Editing a minibinder against a Verrucomicrobiota phosphoesterase

The target was a phosphoesterase from Verrucomicrobiota, possibly a single domain of it.

Target sequence: MGAGLRIAVIADTHDRLAPSLLEGIAPADEIWHLGDVCERTTFQEILRIGPMVQVVRGNQDNEADWPMSLELERLGQRFHLIHIPPRSAPVGVKNLLHGHTHVPRDQVIEGTRFLNPGSAGLANKGASRSYAWLELQRGVEPVFRLVGVR

Starting binder sequence: MKKSKLKKIRKLAKKLAKEDDPKDQKKLLKEILKLIDKEERKIIKKMLKKSLKLKEKYGIAAKDVENNAKLRIDYFLGD

Predicted structure:
Amino acid sequence: MGAGLRIAVIADTHDRLAPSLLEGIAPADEIWHLGDVCERTTFQEILRIGPMVQVVRGNQDNEADWPMSLELERLGQRFHLIHIPPRSAPVGVKNLLHGHTHVPRDQVIEGTRFLNPGSAGLANKGASRSYAWLELQRGVEPVFRLVGVR
Amino acid sequence: MKKSKLKKIRKLAKKLAKEDDPKDQKKLLKEILKLIDKEERKIIKKMLKKSLKLKEKYGIAAKDVENNAKLRIDYFLGD
């Protein structure tokens, strides 16, 4: 517990914050929001949960001045956060977190692990609403674990 | 809140994010809190202290702490 970092990864909330989502992610050390929040008041509610927050701008975050992408490092692991996934694996990126499709994903393509927590607000293609835990320990392969949202 | 006051708070938050000495962190946090209305102090204080604890415990980059502080300032003070 003290040696590891637990990050709640959420995306595509689209102004729908189920109570079970808010309760579920409240224990996180950090919340990483991969875009499409969308309203200012929705983001204020996410910030009020308590954990430290990182956010990238989604295609429907029209008034936000958030970065289009972020490079983050935690416990020796590097993560590229971007809302819309690139078509091909970018050079030098091992872990790529994205949203946009509203479909969970954990897939390695040309050496890049593509991770999508699904949509916390509005799922597509028969998927349930979801988010993910990104669990990190130094020297250990990142664990990405999908959780359903009621 | 006035634009000039928000700019001052953002500047102090940037200094806070880079500061590693707990005593100086406390001084900078006090300076920030004096510039905001009482009803917002508790929320901002709690959020900023949490990010500083993560920085100390996990070695999170000062830039990430600064980015988080900017979000809180902009979304709770920058109406």
């Amino acid at each position: 517990m003290g040696a590891g970092l637990r990050i709640a990864v959420i995306a595509d909330t689209h102004d729908r914050l189920a109570p079970s989502l808010l309760e579920g992610i409240a224990p996180a050390d950090e919340i990483w929001h991969l875009g499409d929040v969308c309203e200012r008041t929705t983001f204020q509610e996410i910030l009020r949960i308590g954990p430290m927050v990182q956010v990238v701008r989604g295609n429907q975050d029209n008034e936000a001045d958030w970065p289009m992408s972020l490079e983050l490092e935690r416990l020796g692991q590097r993560f590229h956060l971007i809302h819309i996934p690139p078509r091909s694996a970018p050079v030098g990126v091992k872990n790529l977190l994205h949203g946009h499709t509203h479909v969970p994903r954990d897939q390695v393509i040309e050496g890049t692990r593509f991770l999508n927590p699904g949509s916390a607000g509005l799922a597509n293609k028969g998927a349930s609403r979801s988010y993910a835990w990104l669990e990190l320990q130094r020297g250990v392969e990142p664990v990405f674990r999908l959780v359903g949202v009621r | 809140m006035k634009k000039s006051k928000l700019k001052k708070i953002r500047k102090l938050a940037k200094k806070l994010a880079k500061e590693d000495d707990p005593k100086d962190q406390k001084k900078l946090l006090k300076e920030i809190l004096k510039l905001i209305d009482k009803e917002e102090r508790k929320i901002i204080k709690k959020m900023l202290k949490k990010s500083l604890k993560l920085k100390e415990k996990y070695g999170i980059a000062a830039k990430d702490v600064e980015n988080n502080a900017k979000l809180r300032i902009d979304y709770f003070l920058g109406d």

All structures and effects on binding described here were computed, not measured.

The first variant, G78A, was predicted to improve binding. In the binder's C-terminal loop, both glycine and alanine only grazed target R40, so the contacts did not explain the gain. Alanine may have steadied the end of the chain by limiting backbone freedom. G78A entered the parent sequence, the best design so far and the basis for the next edit.

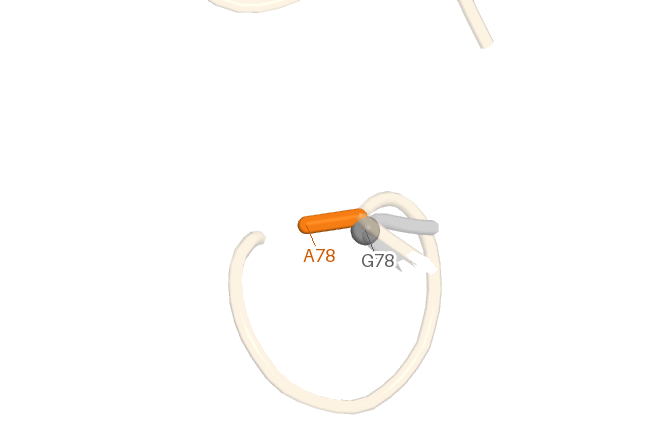
G78A, with no target residue near enough to draw; close-ups show the old side chain in gray, the new one in orange and target residues in blue. Only one of the repeated predictions is pictured each time, with dashes for its possible hydrogen bonds; some don't hold up in repeat predictions, and the text doesn't count them.

N68F, in the binder's fourth helix, was expected to reduce affinity sharply. Asparagine had rested against target M52 and hydrogen-bonded to the backbone of target V53. Phenylalanine touched target L47, M52 and V53 but could not supply that bond. Three other contacts disappeared, including the salt bridge from binder K70 to target D65, suggesting that the ring disturbed its surroundings. The edit was dropped.

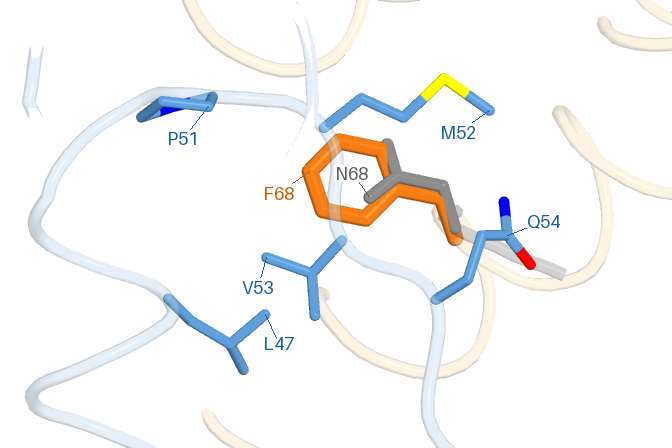
N68F beside target L47, P51, M52, V53 and Q54.

Together, L54F in the third helix and I60L in the following loop gave a predicted loss. Binder F54 added target L5 and E30 to its partners D29 and M52, while binder L60 still met target M52 and R74. Elsewhere, binder Y58 and L71 lost some packing, and D64 lost its backbone hydrogen bond to target Q54. Those losses may have outweighed the added contacts, though neither edit could be blamed alone. Neither was kept.

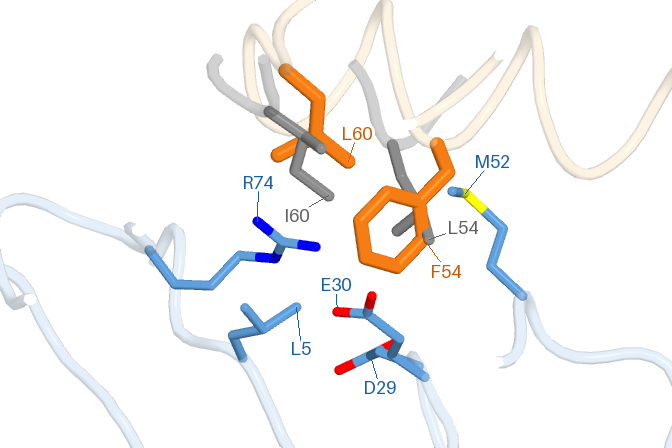
L54F and I60L with target L5, D29, E30, M52 and R74.

D64E, in the fourth helix, was predicted to be harmless but offered no advantage. The longer acid kept the salt bridge to target R74 and hydrogen-bonded to target Q54 through its side chain instead of its backbone. Some packing shifted elsewhere, but preserving the charge was apparently enough. The parent sequence retained D64.

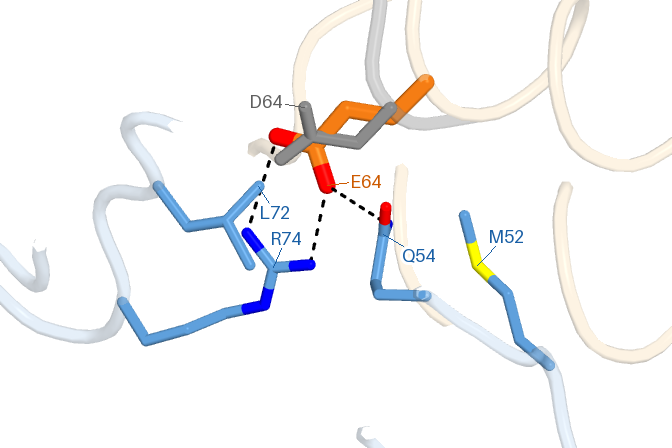
D64E near target M52, Q54, L72 and R74.

The variant N68M was predicted to weaken binding greatly. Methionine lay against target M52 and Q54, giving up asparagine's hydrogen bond to the V53 backbone. Binder K50 and R72 gained contacts, but L54, I60 and D64 each lost one. In this parent sequence, a larger nonpolar residue at 68 seemed hard to accommodate, and asparagine stayed.

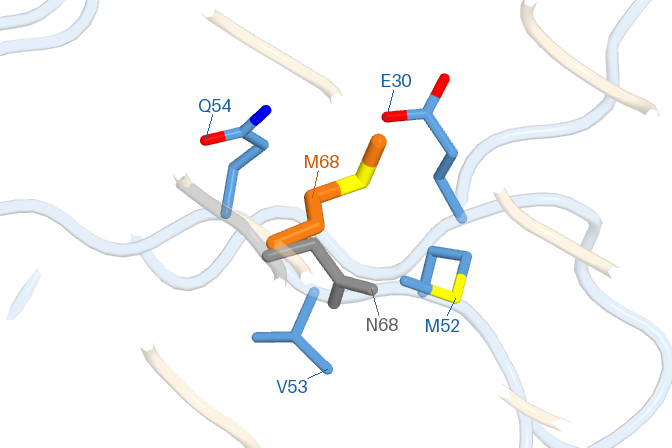
N68M among target E30, M52, V53 and Q54.

N67S left predicted binding essentially unchanged. This fourth-helix asparagine had only brushed target Q54 and L70. Serine formed a hydrogen bond to Q54, and binder K63 gained one to the backbone of target E71. New hydrogen bonds may bring little when they merely replace bonds to water. The edit was not carried forward.

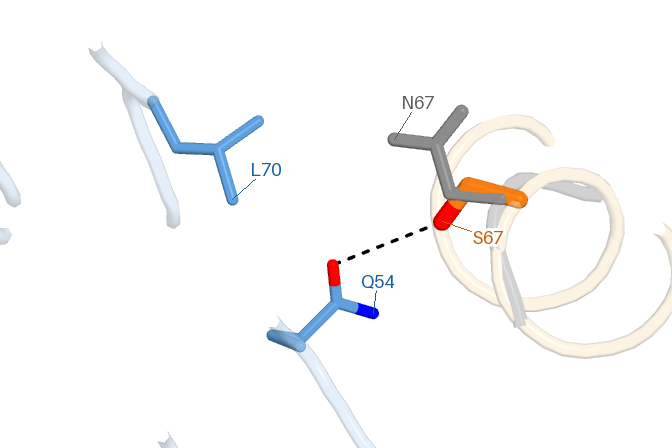
N67S with target Q54 and L70.

Pairing K57G with Y58M in the third helix produced a large predicted loss. Binder K57 had scarcely reached target M1, and glycine made no lasting contact. Binder Y58 had nestled against target G4, L5 and L75 and hydrogen-bonded to the G4 backbone; methionine touched A3, L5 and L75 without that bond. The missing tyrosine, glycine's tendency to destabilize helices, or both could have been responsible. The pair was discarded.

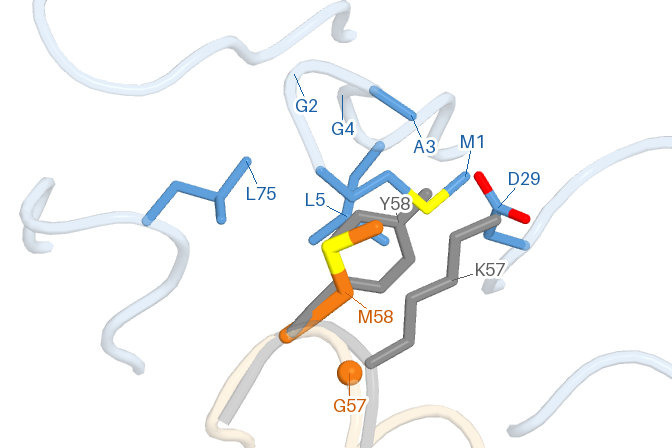
K57G and Y58M with target residues including M1, A3, G4, L5 and L75.

D64G was predicted to impair binding severely. Glycine lost both the salt bridge to target R74 and the backbone hydrogen bond to target Q54, leaving only glancing contacts. Set beside the tolerated glutamate, this suggested that an acid mattered here, although glycine may also have loosened the helix. D64 remained.

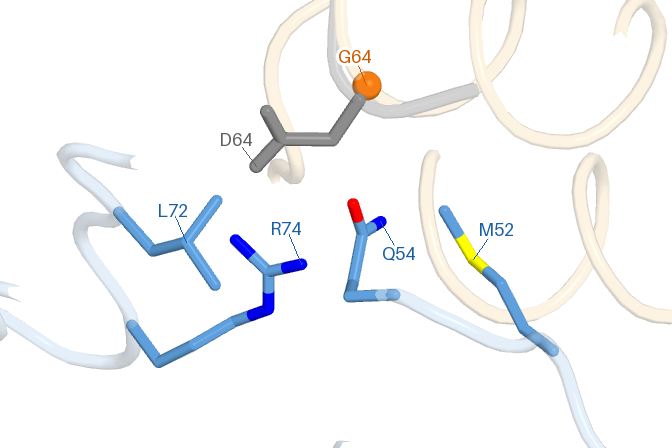
D64G near target M52, Q54, L72 and R74.

The fourth-helix pair D64I and L71Y was expected to reduce affinity substantially. Isoleucine traded the aspartate's polar interactions for packing against target M52. Binder L71 had contacted target F43, V53 and V55, whereas tyrosine reached F43, L47, V55 and W66. Meanwhile, binder Y75 lost both its packing and its hydrogen bond with W66. The tyrosines may have competed for space, but removing the acid could also have explained the result. Both edits were left behind.

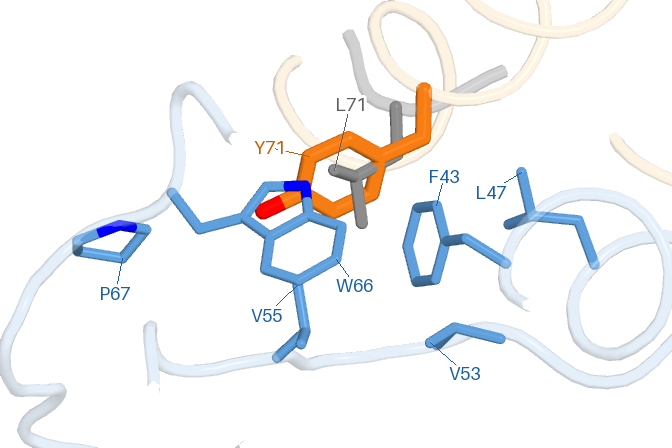
L71Y among target F43, L47, V53, V55, W66 and P67.

Y75F, also in the fourth helix, was predicted to be neutral. Phenylalanine preserved the contacts with target R40, F43, Q44, L47 and W66 and the backbone hydrogen bond to Q44. Only the hydroxyl's bond to W66 went missing, so that bond appeared dispensable. The parent sequence kept tyrosine.

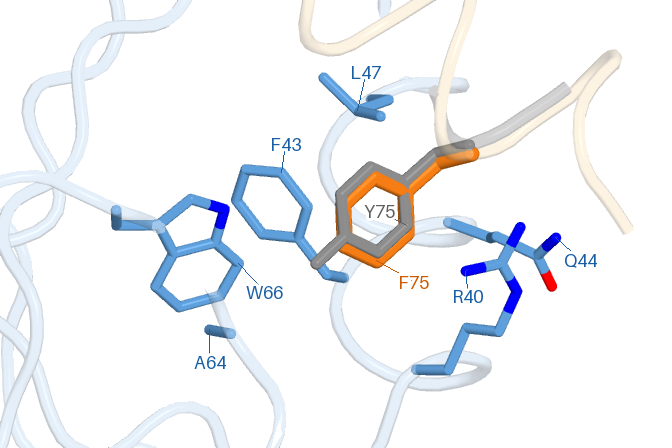
Y75F against target R40, F43, Q44, L47, A64 and W66.

Combining Y75E and F76R was predicted to be very harmful. The original rings had covered a largely nonpolar patch, with binder F76 lying against target Q44, L47 and R48. The variant could not be placed reliably on the target, so its contacts were unknown. Two charged side chains probably made poor substitutes for that aromatic surface, and both rings were retained.

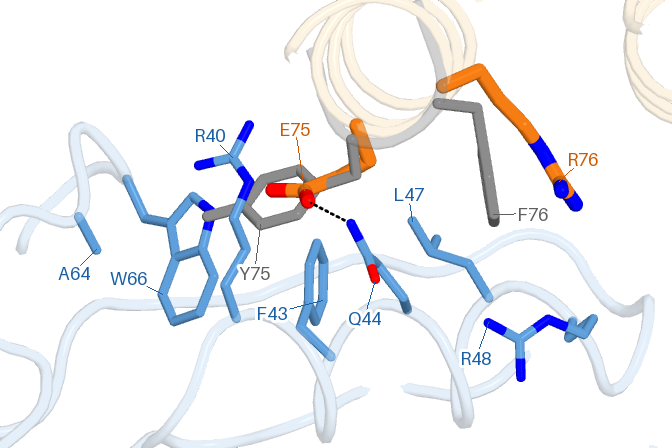
Y75E and F76R with target R40, F43, Q44, L47, R48, A64 and W66.

K50N in the third helix, together with R72Q in the fourth, was predicted to strengthen binding. Binder K50 had leaned on target P51, while asparagine hydrogen-bonded to the backbone of target G50. Binder R72 had touched target L47 and bonded to the L47 and P51 backbones, yet glutamine made no stable contact. New packing appeared between binder I43 and target R48, and between binder M47 and target L47. Shorter side chains may have let the third helix settle closer, though neither edit was tested alone. Both joined G78A in the parent sequence.

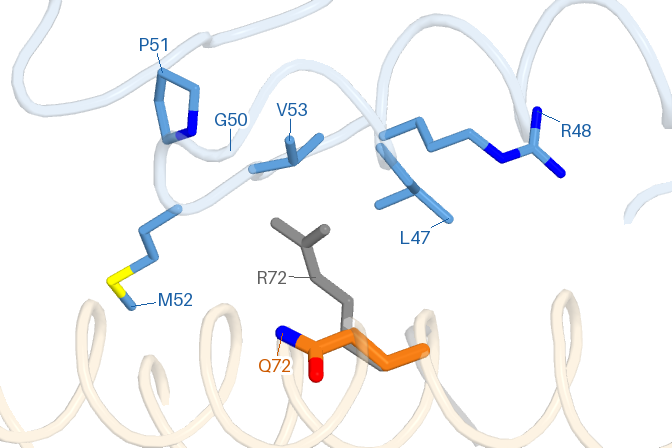
R72Q beside target L47, R48, G50, P51, M52 and V53.

N68F was then tried on the new parent sequence, with little predicted effect. As before, it exchanged the hydrogen bond to target V53 for packing across target L47, M52 and V53, but this time no contacts were lost elsewhere. Replacing binder R72, one helical turn away, may have made room for the ring. The predicted cost of an edit thus depended on the surrounding sequence. With no gain, N68 stayed.

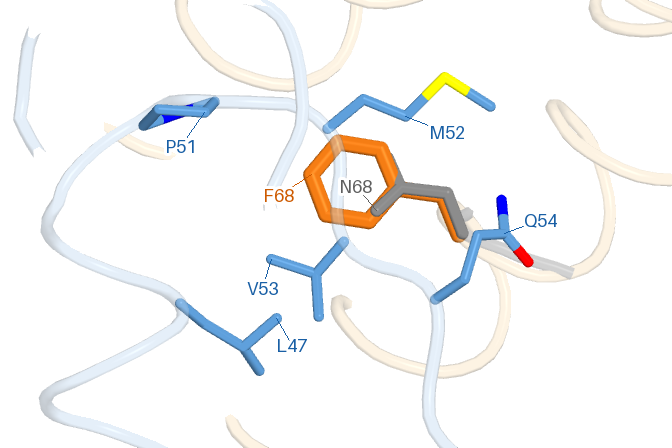
N68F in the new parent sequence, with target L47, P51, M52, V53 and Q54.

S51M and V65Y, in the third and fourth helices respectively, brought a steep predicted loss. Serine had contacted target M52 and valine had only skimmed it; now both larger residues pressed against it. Although binder K46 and Q72 gained contacts, M47 and I60 lost packing and D64 lost its bond to target Q54. Crowding around M52 was a plausible cause, and the pair was rejected.

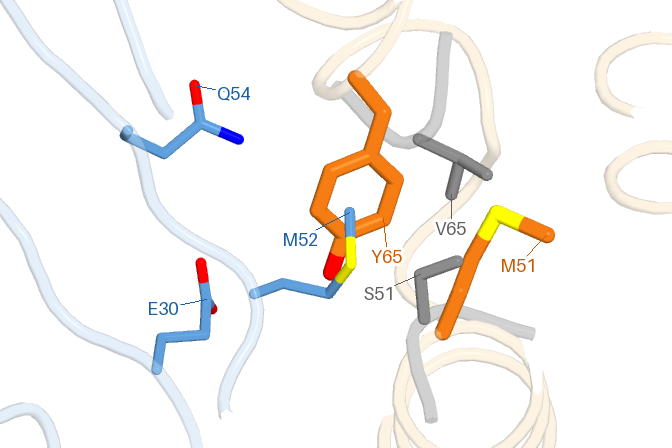
S51M and V65Y around target E30, M52 and Q54.

The loop edit I60V was expected to leave affinity about the same. Valine, one carbon smaller, kept the contact with target R74 but lost that with target M52, suggesting that the latter contributed little alone. It was not adopted.

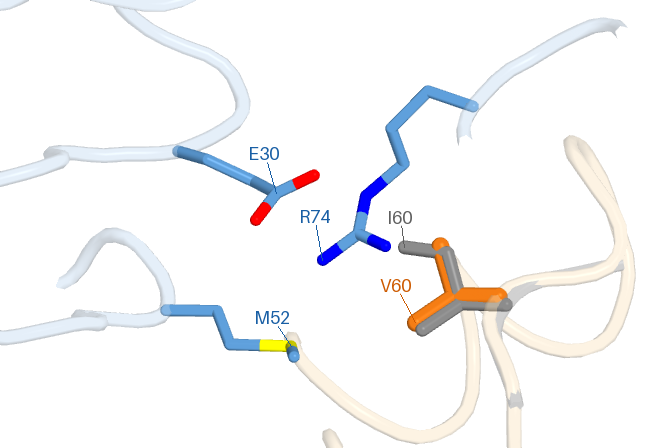
I60V near target E30, M52 and R74.

A61P, in the same loop, was predicted to be neither helpful nor harmful. Alanine had no persistent target contact, and proline only just reached target E73 and R74. The loop apparently tolerated the more rigid residue, but the parent sequence was unchanged.

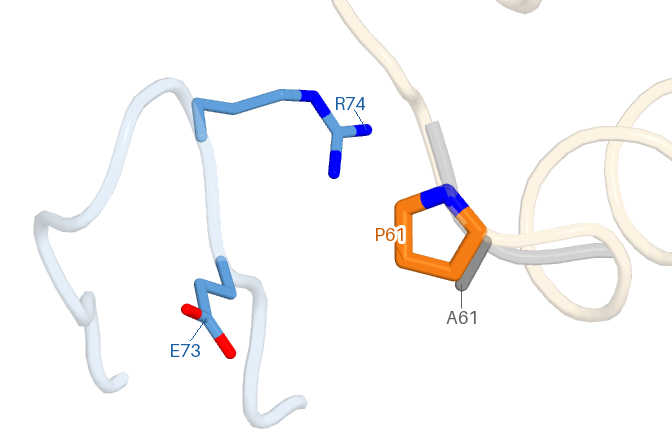
A61P beside target E73 and R74.

The best design overall carried K50N, R72Q and G78A. It had a confidently modelled interface, in which the backbone of binder A78 hydrogen-bonded to target R40, and was predicted to bind more strongly than the starting design.

Final binder sequence: MKKSKLKKIRKLAKKLAKEDDPKDQKKLLKEILKLIDKEERKIIKKMLKNSLKLKEKYGIAAKDVENNAKLQIDYFLAD

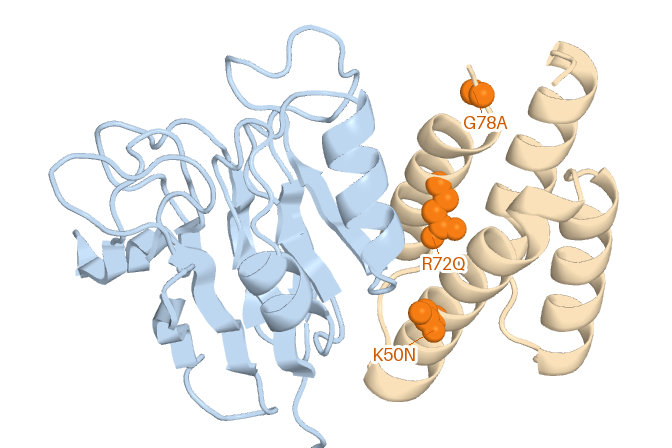
The final complex, with the target in pale blue, the binder in pale orange and the side chains changed by K50N, R72Q and G78A as orange spheres.

Overall, the predictions favored a binder that covered the target patch around F43, L47 and W66 with nonpolar side chains: leucine at 71, tyrosine or phenylalanine at 75, and phenylalanine at 76. They also favored an acid at binder position 64, facing target R74. Binder L54 and Y58 extended the interface toward target D29 and L5, although they, like L71 and F76, were changed only in paired edits. Asparagine at 68 suited both sequence contexts, whereas phenylalanine was tolerated only after K50N and R72Q.

The predicted gains came from that shorter, uncharged pair at 50 and 72 and from alanine at 78. The predictions argued against charging both aromatic positions 75 and 76, removing the acid at 64, combining glycine at 57 with loss of Y58, or adding bulk at both 51 and 65 around target M52.